# Side chain by side chain: a minibinder for L-alanyl-D-glutamate peptidase

The target is L-alanyl-D-glutamate peptidase from Bacillales.

Target sequence: MAFKMIYDTRNRTNLDKLADHTKVAAYKWYNYCINNQIQLLIYETIRTVAQQKQNVANGKSQTMKSYHLVGQALDWVLVDSKGNTLWNAYKTANGMKVINYAKSIGFVSGHDWGWDSPHLQYEHKGYGTDIFGKIKVDKGELTMSQYNELSAKIKELEEQLKNKANIKTDTVVDETHMESWDWAIAQGIIKGDGKSMNPTGALSRQQMATMLKRYHDKYIVK

Starting binder: MSKEFKKLLKRLDKVMSKFGLVFEEVKELIKDPKKLEKARKIAEDFLEEARPLVEELKKYDPEETQVAKNFASGAEFLLEVIKSQ

Nothing here has been assayed: all structures and effects on binding are a model's predictions.

## Aromatic contacts and salt bridges

Changing the binder's Phe77 to Glu, in helix 3, is predicted to diminish binding relative to the starting design, our baseline. Phe77 lies against the target's Trp87 and Asn88, whereas the variant cannot be placed reliably on the target. A charged carboxylate is probably a poor replacement for a ring that covers tryptophan surface. Phe77 stays.

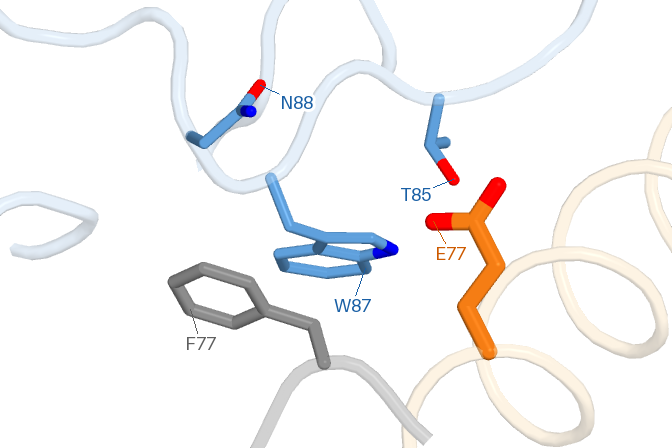
Phe77 to Glu, overlaid on the baseline pose, with the old side chain gray, the new one orange, and target residues Thr85, Trp87 and Asn88 blue. Dashes in these pictures mark polar contacts in a single prediction; the discussion ignores those that don't recur across predictions.

Pairing Glu24 to Gln in helix 1 with Ser73 to His in helix 3 is expected to hurt badly. Binder Glu24 forms a salt bridge with target Arg47, though it also sits near the target's acidic Asp75 and Asp116. Ser73 only grazes target Thr85 and Trp87. The variant's position is uncertain: losing the bridge may outweigh any relief from repulsion, or histidine may be too bulky. Neither substitution is kept.

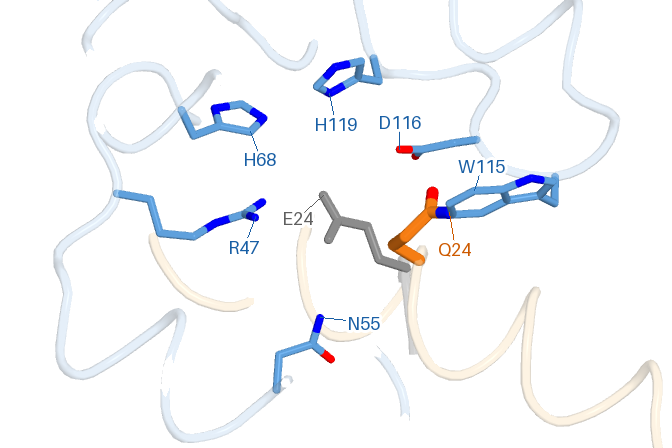
Glu24 to Gln on the baseline pose, near target Arg47, Trp115 and Asp116.

The variant with Lys18 to Ile in helix 1 and Glu64 to Gln in helix 3 is far inferior by the score. Lys18 has no lasting contact with the target, while Glu64 pairs with target Arg10. Neutral glutamine cannot form that salt bridge, making it the natural suspect, but with two changes and no dependable model of the complex, the cause stays open. Both are dropped.

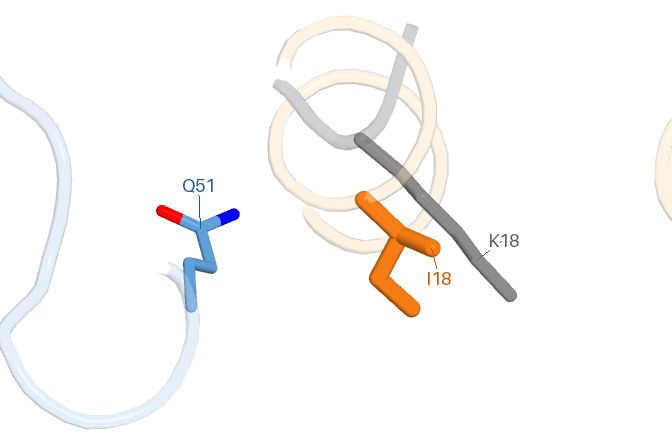
Lys18 to Ile, superimposed on the baseline, with target Gln51.

Phe19 to Leu in helix 1, together with Gln66 to Tyr in helix 3, is expected to reduce affinity sharply. In the baseline, Phe19 rests against target Tyr43 and Trp87, and Gln66 hydrogen-bonds to target Asn84. No clear binding arrangement emerges for the variant. Leucine may cover the two rings less well, or tyrosine may fail to replace the amide's hydrogen bond. The baseline stands.

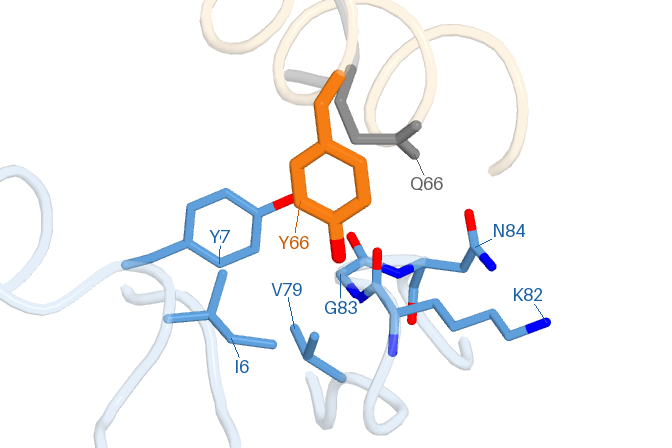
Gln66 to Tyr on the baseline pose, with target Ile6, Tyr7, Gly83 and Asn84.

## Helix 1 against target Tyr43 and Pro118

Combining Met16 to Ser with Phe23 to Leu, both in helix 1, is predicted to diminish binding greatly. Met16 leans on target Arg10 and Tyr43, and Phe23 on target Pro118. Both replacements are smaller, and serine is also polar, so either could give up useful nonpolar contact. The model cannot settle where this variant sits, and it is set aside.

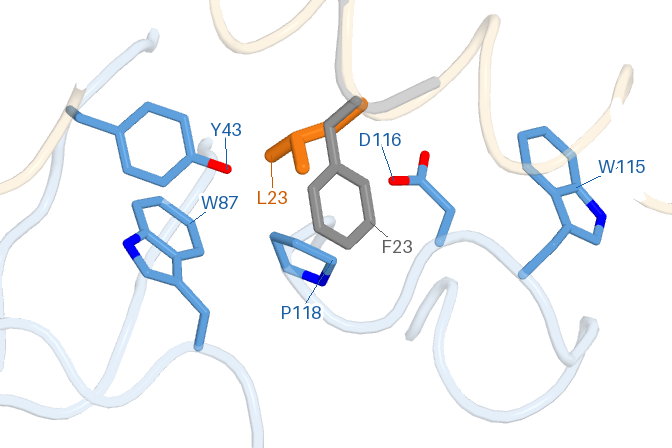
Phe23 to Leu from the paired variant, overlaid on the baseline near target Trp87, Trp115 and Pro118.

On its own, Phe23 to Leu is also far inferior by the score, so this substitution is damaging even with Met16 intact. Leucine's contacts cannot be read with confidence. Aromatic faces often stack well against proline, which suggests that target Pro118 suits a flat ring better than a branched aliphatic group. The baseline keeps Phe23.

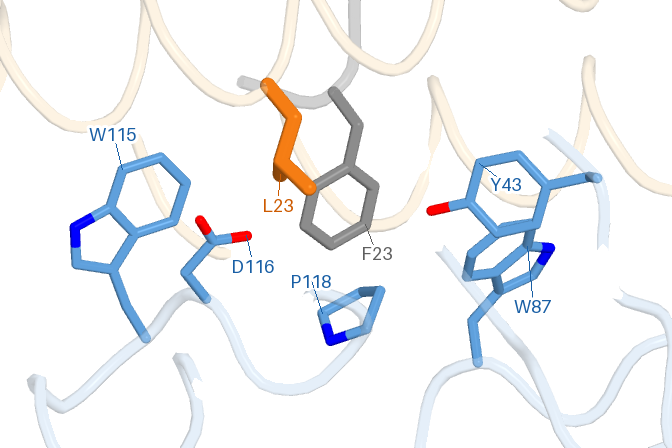
Phe23 to Leu alone, with target Tyr43, Trp87, Trp115, Asp116 and Pro118.

## Around the target's Trp87 loop

Asn70 to Tyr, in helix 3, is expected to reduce affinity severely. Binder Asn70 hydrogen-bonds to target Tyr7 and to the backbone of target Gly83 and Thr85. It also nestles against Thr85, while its own backbone bonds to target Thr85 and Trp87. The variant has no convincing docked structure. A compact amide can donate and accept hydrogen bonds at once, in a geometry that a long phenol probably cannot copy. Asn70 is retained.

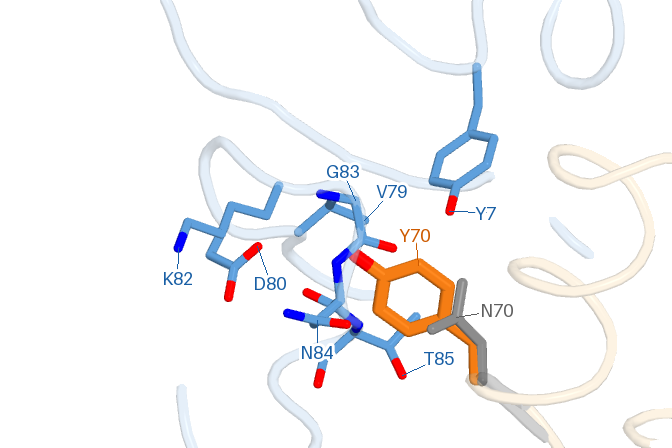
Asn70 to Tyr on the baseline pose, among target Tyr7, Gly83, Asn84 and Thr85.

Taking the binder's Phe19 to Trp is expected to hurt a great deal. Phenylalanine's contact with target Tyr43 and Trp87 gives way to an unresolved complex. Tryptophan is still aromatic, so its larger size or different shape is the likely problem. The earlier leucine variant is consistent with a close fit here, although it carried another change. Phe19 remains.

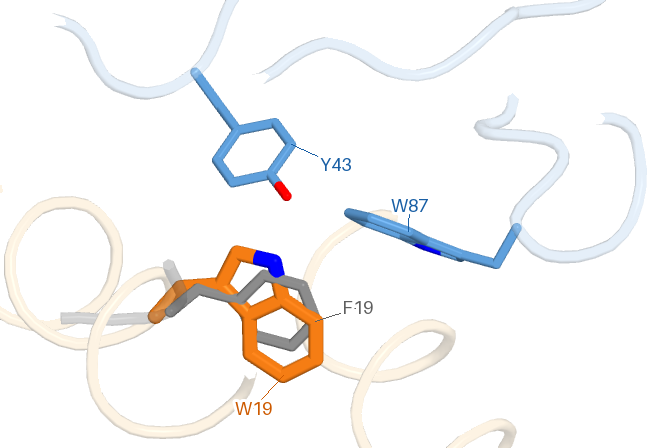
Phe19 to Trp beside target Tyr43 and Trp87.

A variant joining Glu64 to Gln with Ser73 to Trp, both in helix 3, is predicted to diminish binding steeply. It removes the charge that pairs with target Arg10 and puts a large ring where serine skims target Thr85 and Trp87. The new contacts are unknown. Both binder positions have changed only in pairs, so lost charge and crowding cannot be told apart. Neither change carries forward.

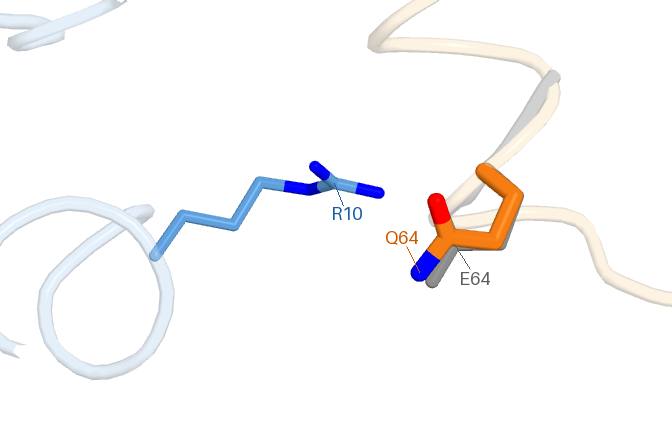
Glu64 to Gln, overlaid on the baseline next to target Arg10.

With Phe71 to Trp, in helix 3, the design is much inferior by the score. Phe71 touches target Leu41, Tyr43 and Trp87, a largely nonpolar patch, while the tryptophan variant finds no well-defined placement. The chemistry seems suitable, so the patch may simply lack room for a double ring. The baseline is unchanged.

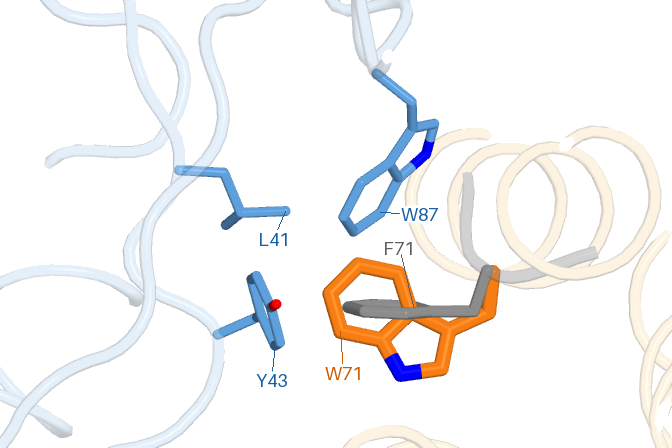
Phe71 to Trp with target Leu41, Tyr43 and Trp87.

## Along the target's Tyr43 strand and its neighbors

Gly20 to Ala in helix 1, combined with Phe77 to Gln in helix 3, is expected to reduce affinity greatly. Gly20 makes glancing contact with target Tyr43, Glu44, Arg47 and Asp75, where even a methyl group might intrude. Glutamine, like glutamate before it, removes the ring that meets target Trp87 and Asn88. No trustworthy structure separates these possibilities, and both substitutions are discarded.

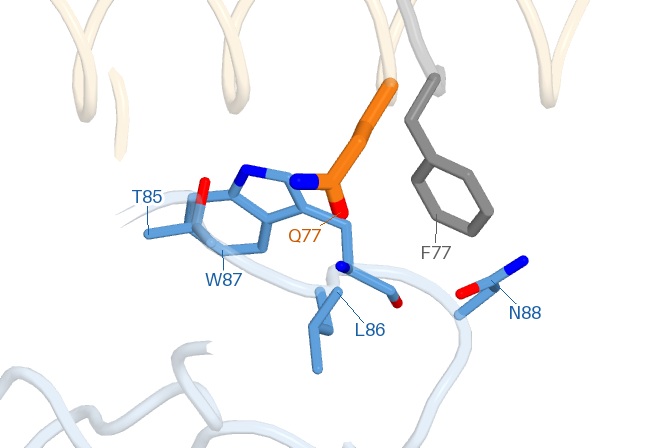
Phe77 to Gln on the baseline pose, alongside target Thr85, Leu86, Trp87 and Asn88.

Ser17 to Lys plus Leu21 to Asp, both in helix 1, is expected to hurt severely. Ser17 brushes target Glu44 and Gln51, and Leu21 lies along target Arg47, Gln51 and Asn55. Such polar residues still offer carbon surface for leucine to cover. Aspartate may forfeit that contact, or lysine may not fit, but the complex is too uncertain to tell. Although both new charges have opposite charges nearby, the pair earns no place in the baseline.

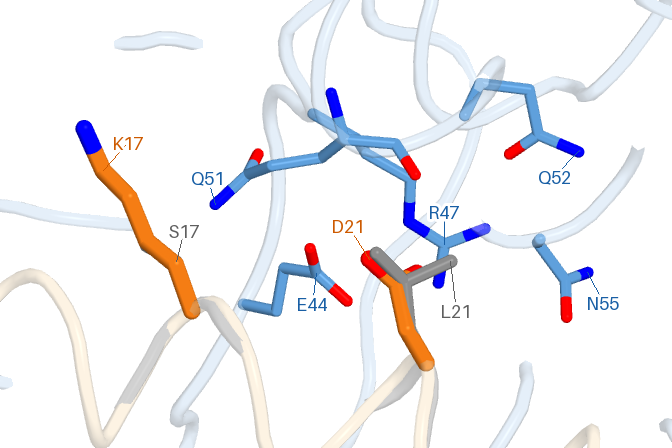
Leu21 to Asp and Ser17 to Lys, overlaid on the baseline with target Glu44, Arg47, Gln51 and Asn55.

Phe71 to Ile, in helix 3, is predicted to boost binding. Where phenylalanine reaches target Leu41, Tyr43 and Trp87, isoleucine rests only on Tyr43. Elsewhere, binder Ser17 now presses against target Glu44. A smaller hydrophobic side chain may let helix 1 settle more snugly, an interpretation that also fits the poor result with tryptophan. Ile71 joins the baseline.

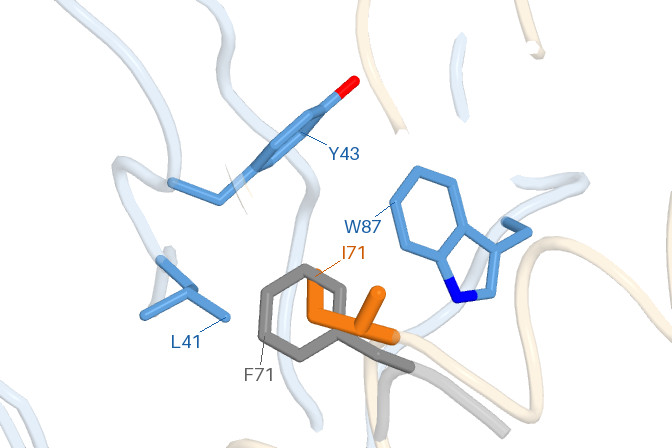
Phe71 to Ile with target Leu41, Tyr43 and Trp87.

On this new baseline, Met16 to Gln in helix 1 is far inferior by the score. Methionine lies against target Arg10 and Tyr43, while the model gives no firm position for the glutamine variant. The two side chains are similar in length, so the loss probably reflects putting a polar amide where a nonpolar thioether is preferred. Met16 stays.

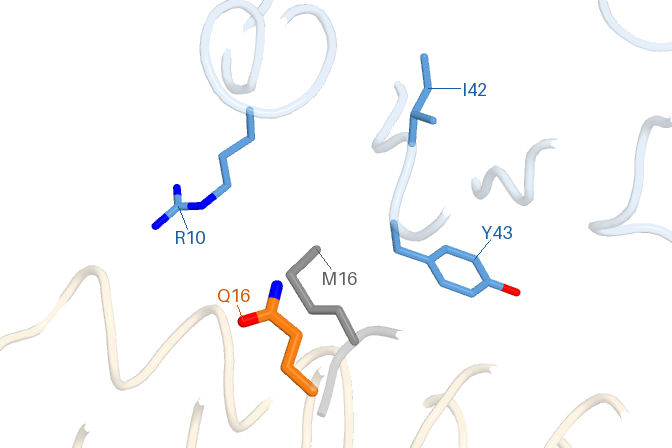
Met16 to Gln near target Arg10, Ile42 and Tyr43.

Lys14 to Arg together with Phe23 to Tyr, both in helix 1, is expected to enhance affinity greatly. Arg14, like the lysine, only just reaches target Gln51, and Tyr23 sits on target Pro118 as phenylalanine does. These unchanged contacts do not explain the gain. Tyrosine preserves the ring that leucine lacks, but neither substitution is tested alone, so the credit belongs to the pair. Both enter the baseline alongside Ile71.

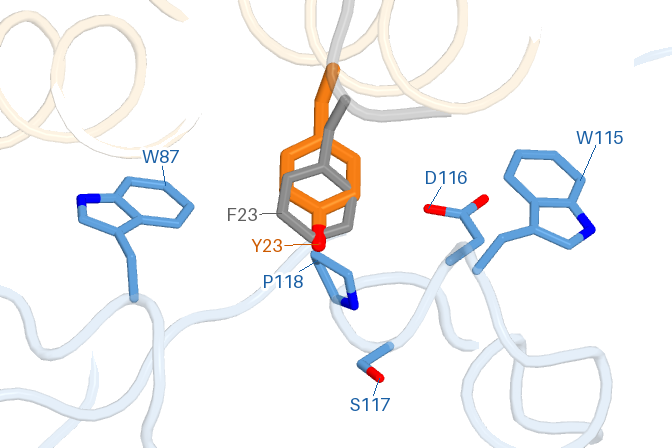
Phe23 to Tyr among target Trp87, Trp115, Asp116, Ser117 and Pro118.

Changing Gly20 to Gln in helix 1 is predicted to diminish binding drastically. Glycine's light contact with target Tyr43, Glu44, Arg47 and Asp75 gives way to a complex that cannot be modelled reliably. Having no side chain probably lets the helix approach closely here, which would also fit the paired alanine variant. Gly20 is kept.

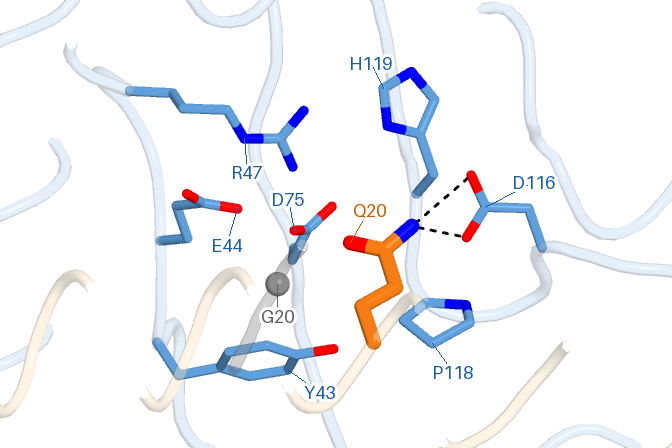
Gly20 to Gln with target Tyr43, Glu44, Arg47 and Asp75.

## The whole interface

The best design of the series carries Lys14 to Arg, Phe23 to Tyr and Phe71 to Ile, and is predicted to bind far better than the start.

Final binder: MSKEFKKLLKRLDRVMSKFGLVYEEVKELIKDPKKLEKARKIAEDFLEEARPLVEELKKYDPEETQVAKNIASGAEFLLEVIKSQ

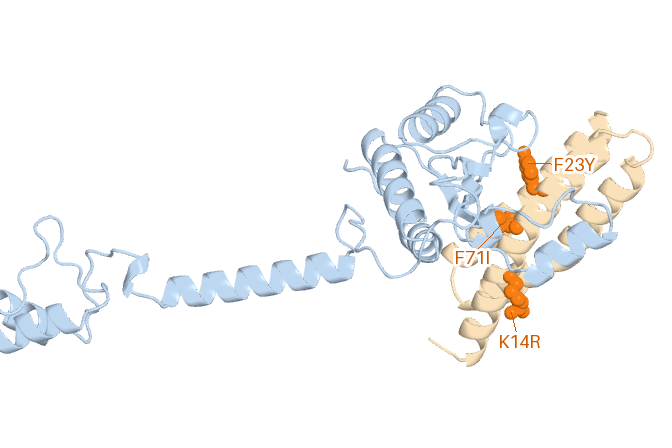
The final complex, with the target pale blue, the binder pale orange, and the substituted Arg14, Tyr23 and Ile71 as orange spheres.

The predictions favor an interface carried by binder helices 1 and 3, with carefully sized nonpolar side chains. Binder Met16, Phe19 and Ile71 gather on target Tyr43, and Phe19 and Phe77 meet target Trp87. Position 16 favors methionine over a polar amide, 19 phenylalanine over tryptophan, 71 a compact hydrophobe, and 77 a ring over an acid. Against target Pro118, position 23 favors an aromatic ring, with Tyr23 and Arg14 together giving the best result.

Among the binder's polar contacts, the clearest case is for keeping the small amide of Asn70, which bonds to the target's loop backbone. Paired variants give more tentative support to acids at 24 and 64, opposite target Arg47 and Arg10, and to leucine at 21. They also suggest keeping Ser17, Gln66 and Ser73, all of which hydrogen-bond to the target in the final model.

The predictions argue against extra bulk at binder positions 19, 20, 70 and 71, polar replacements at 16 and 77, and loss of the ring at 23. They favor close fit over size, down to leaving position 20 as glycine.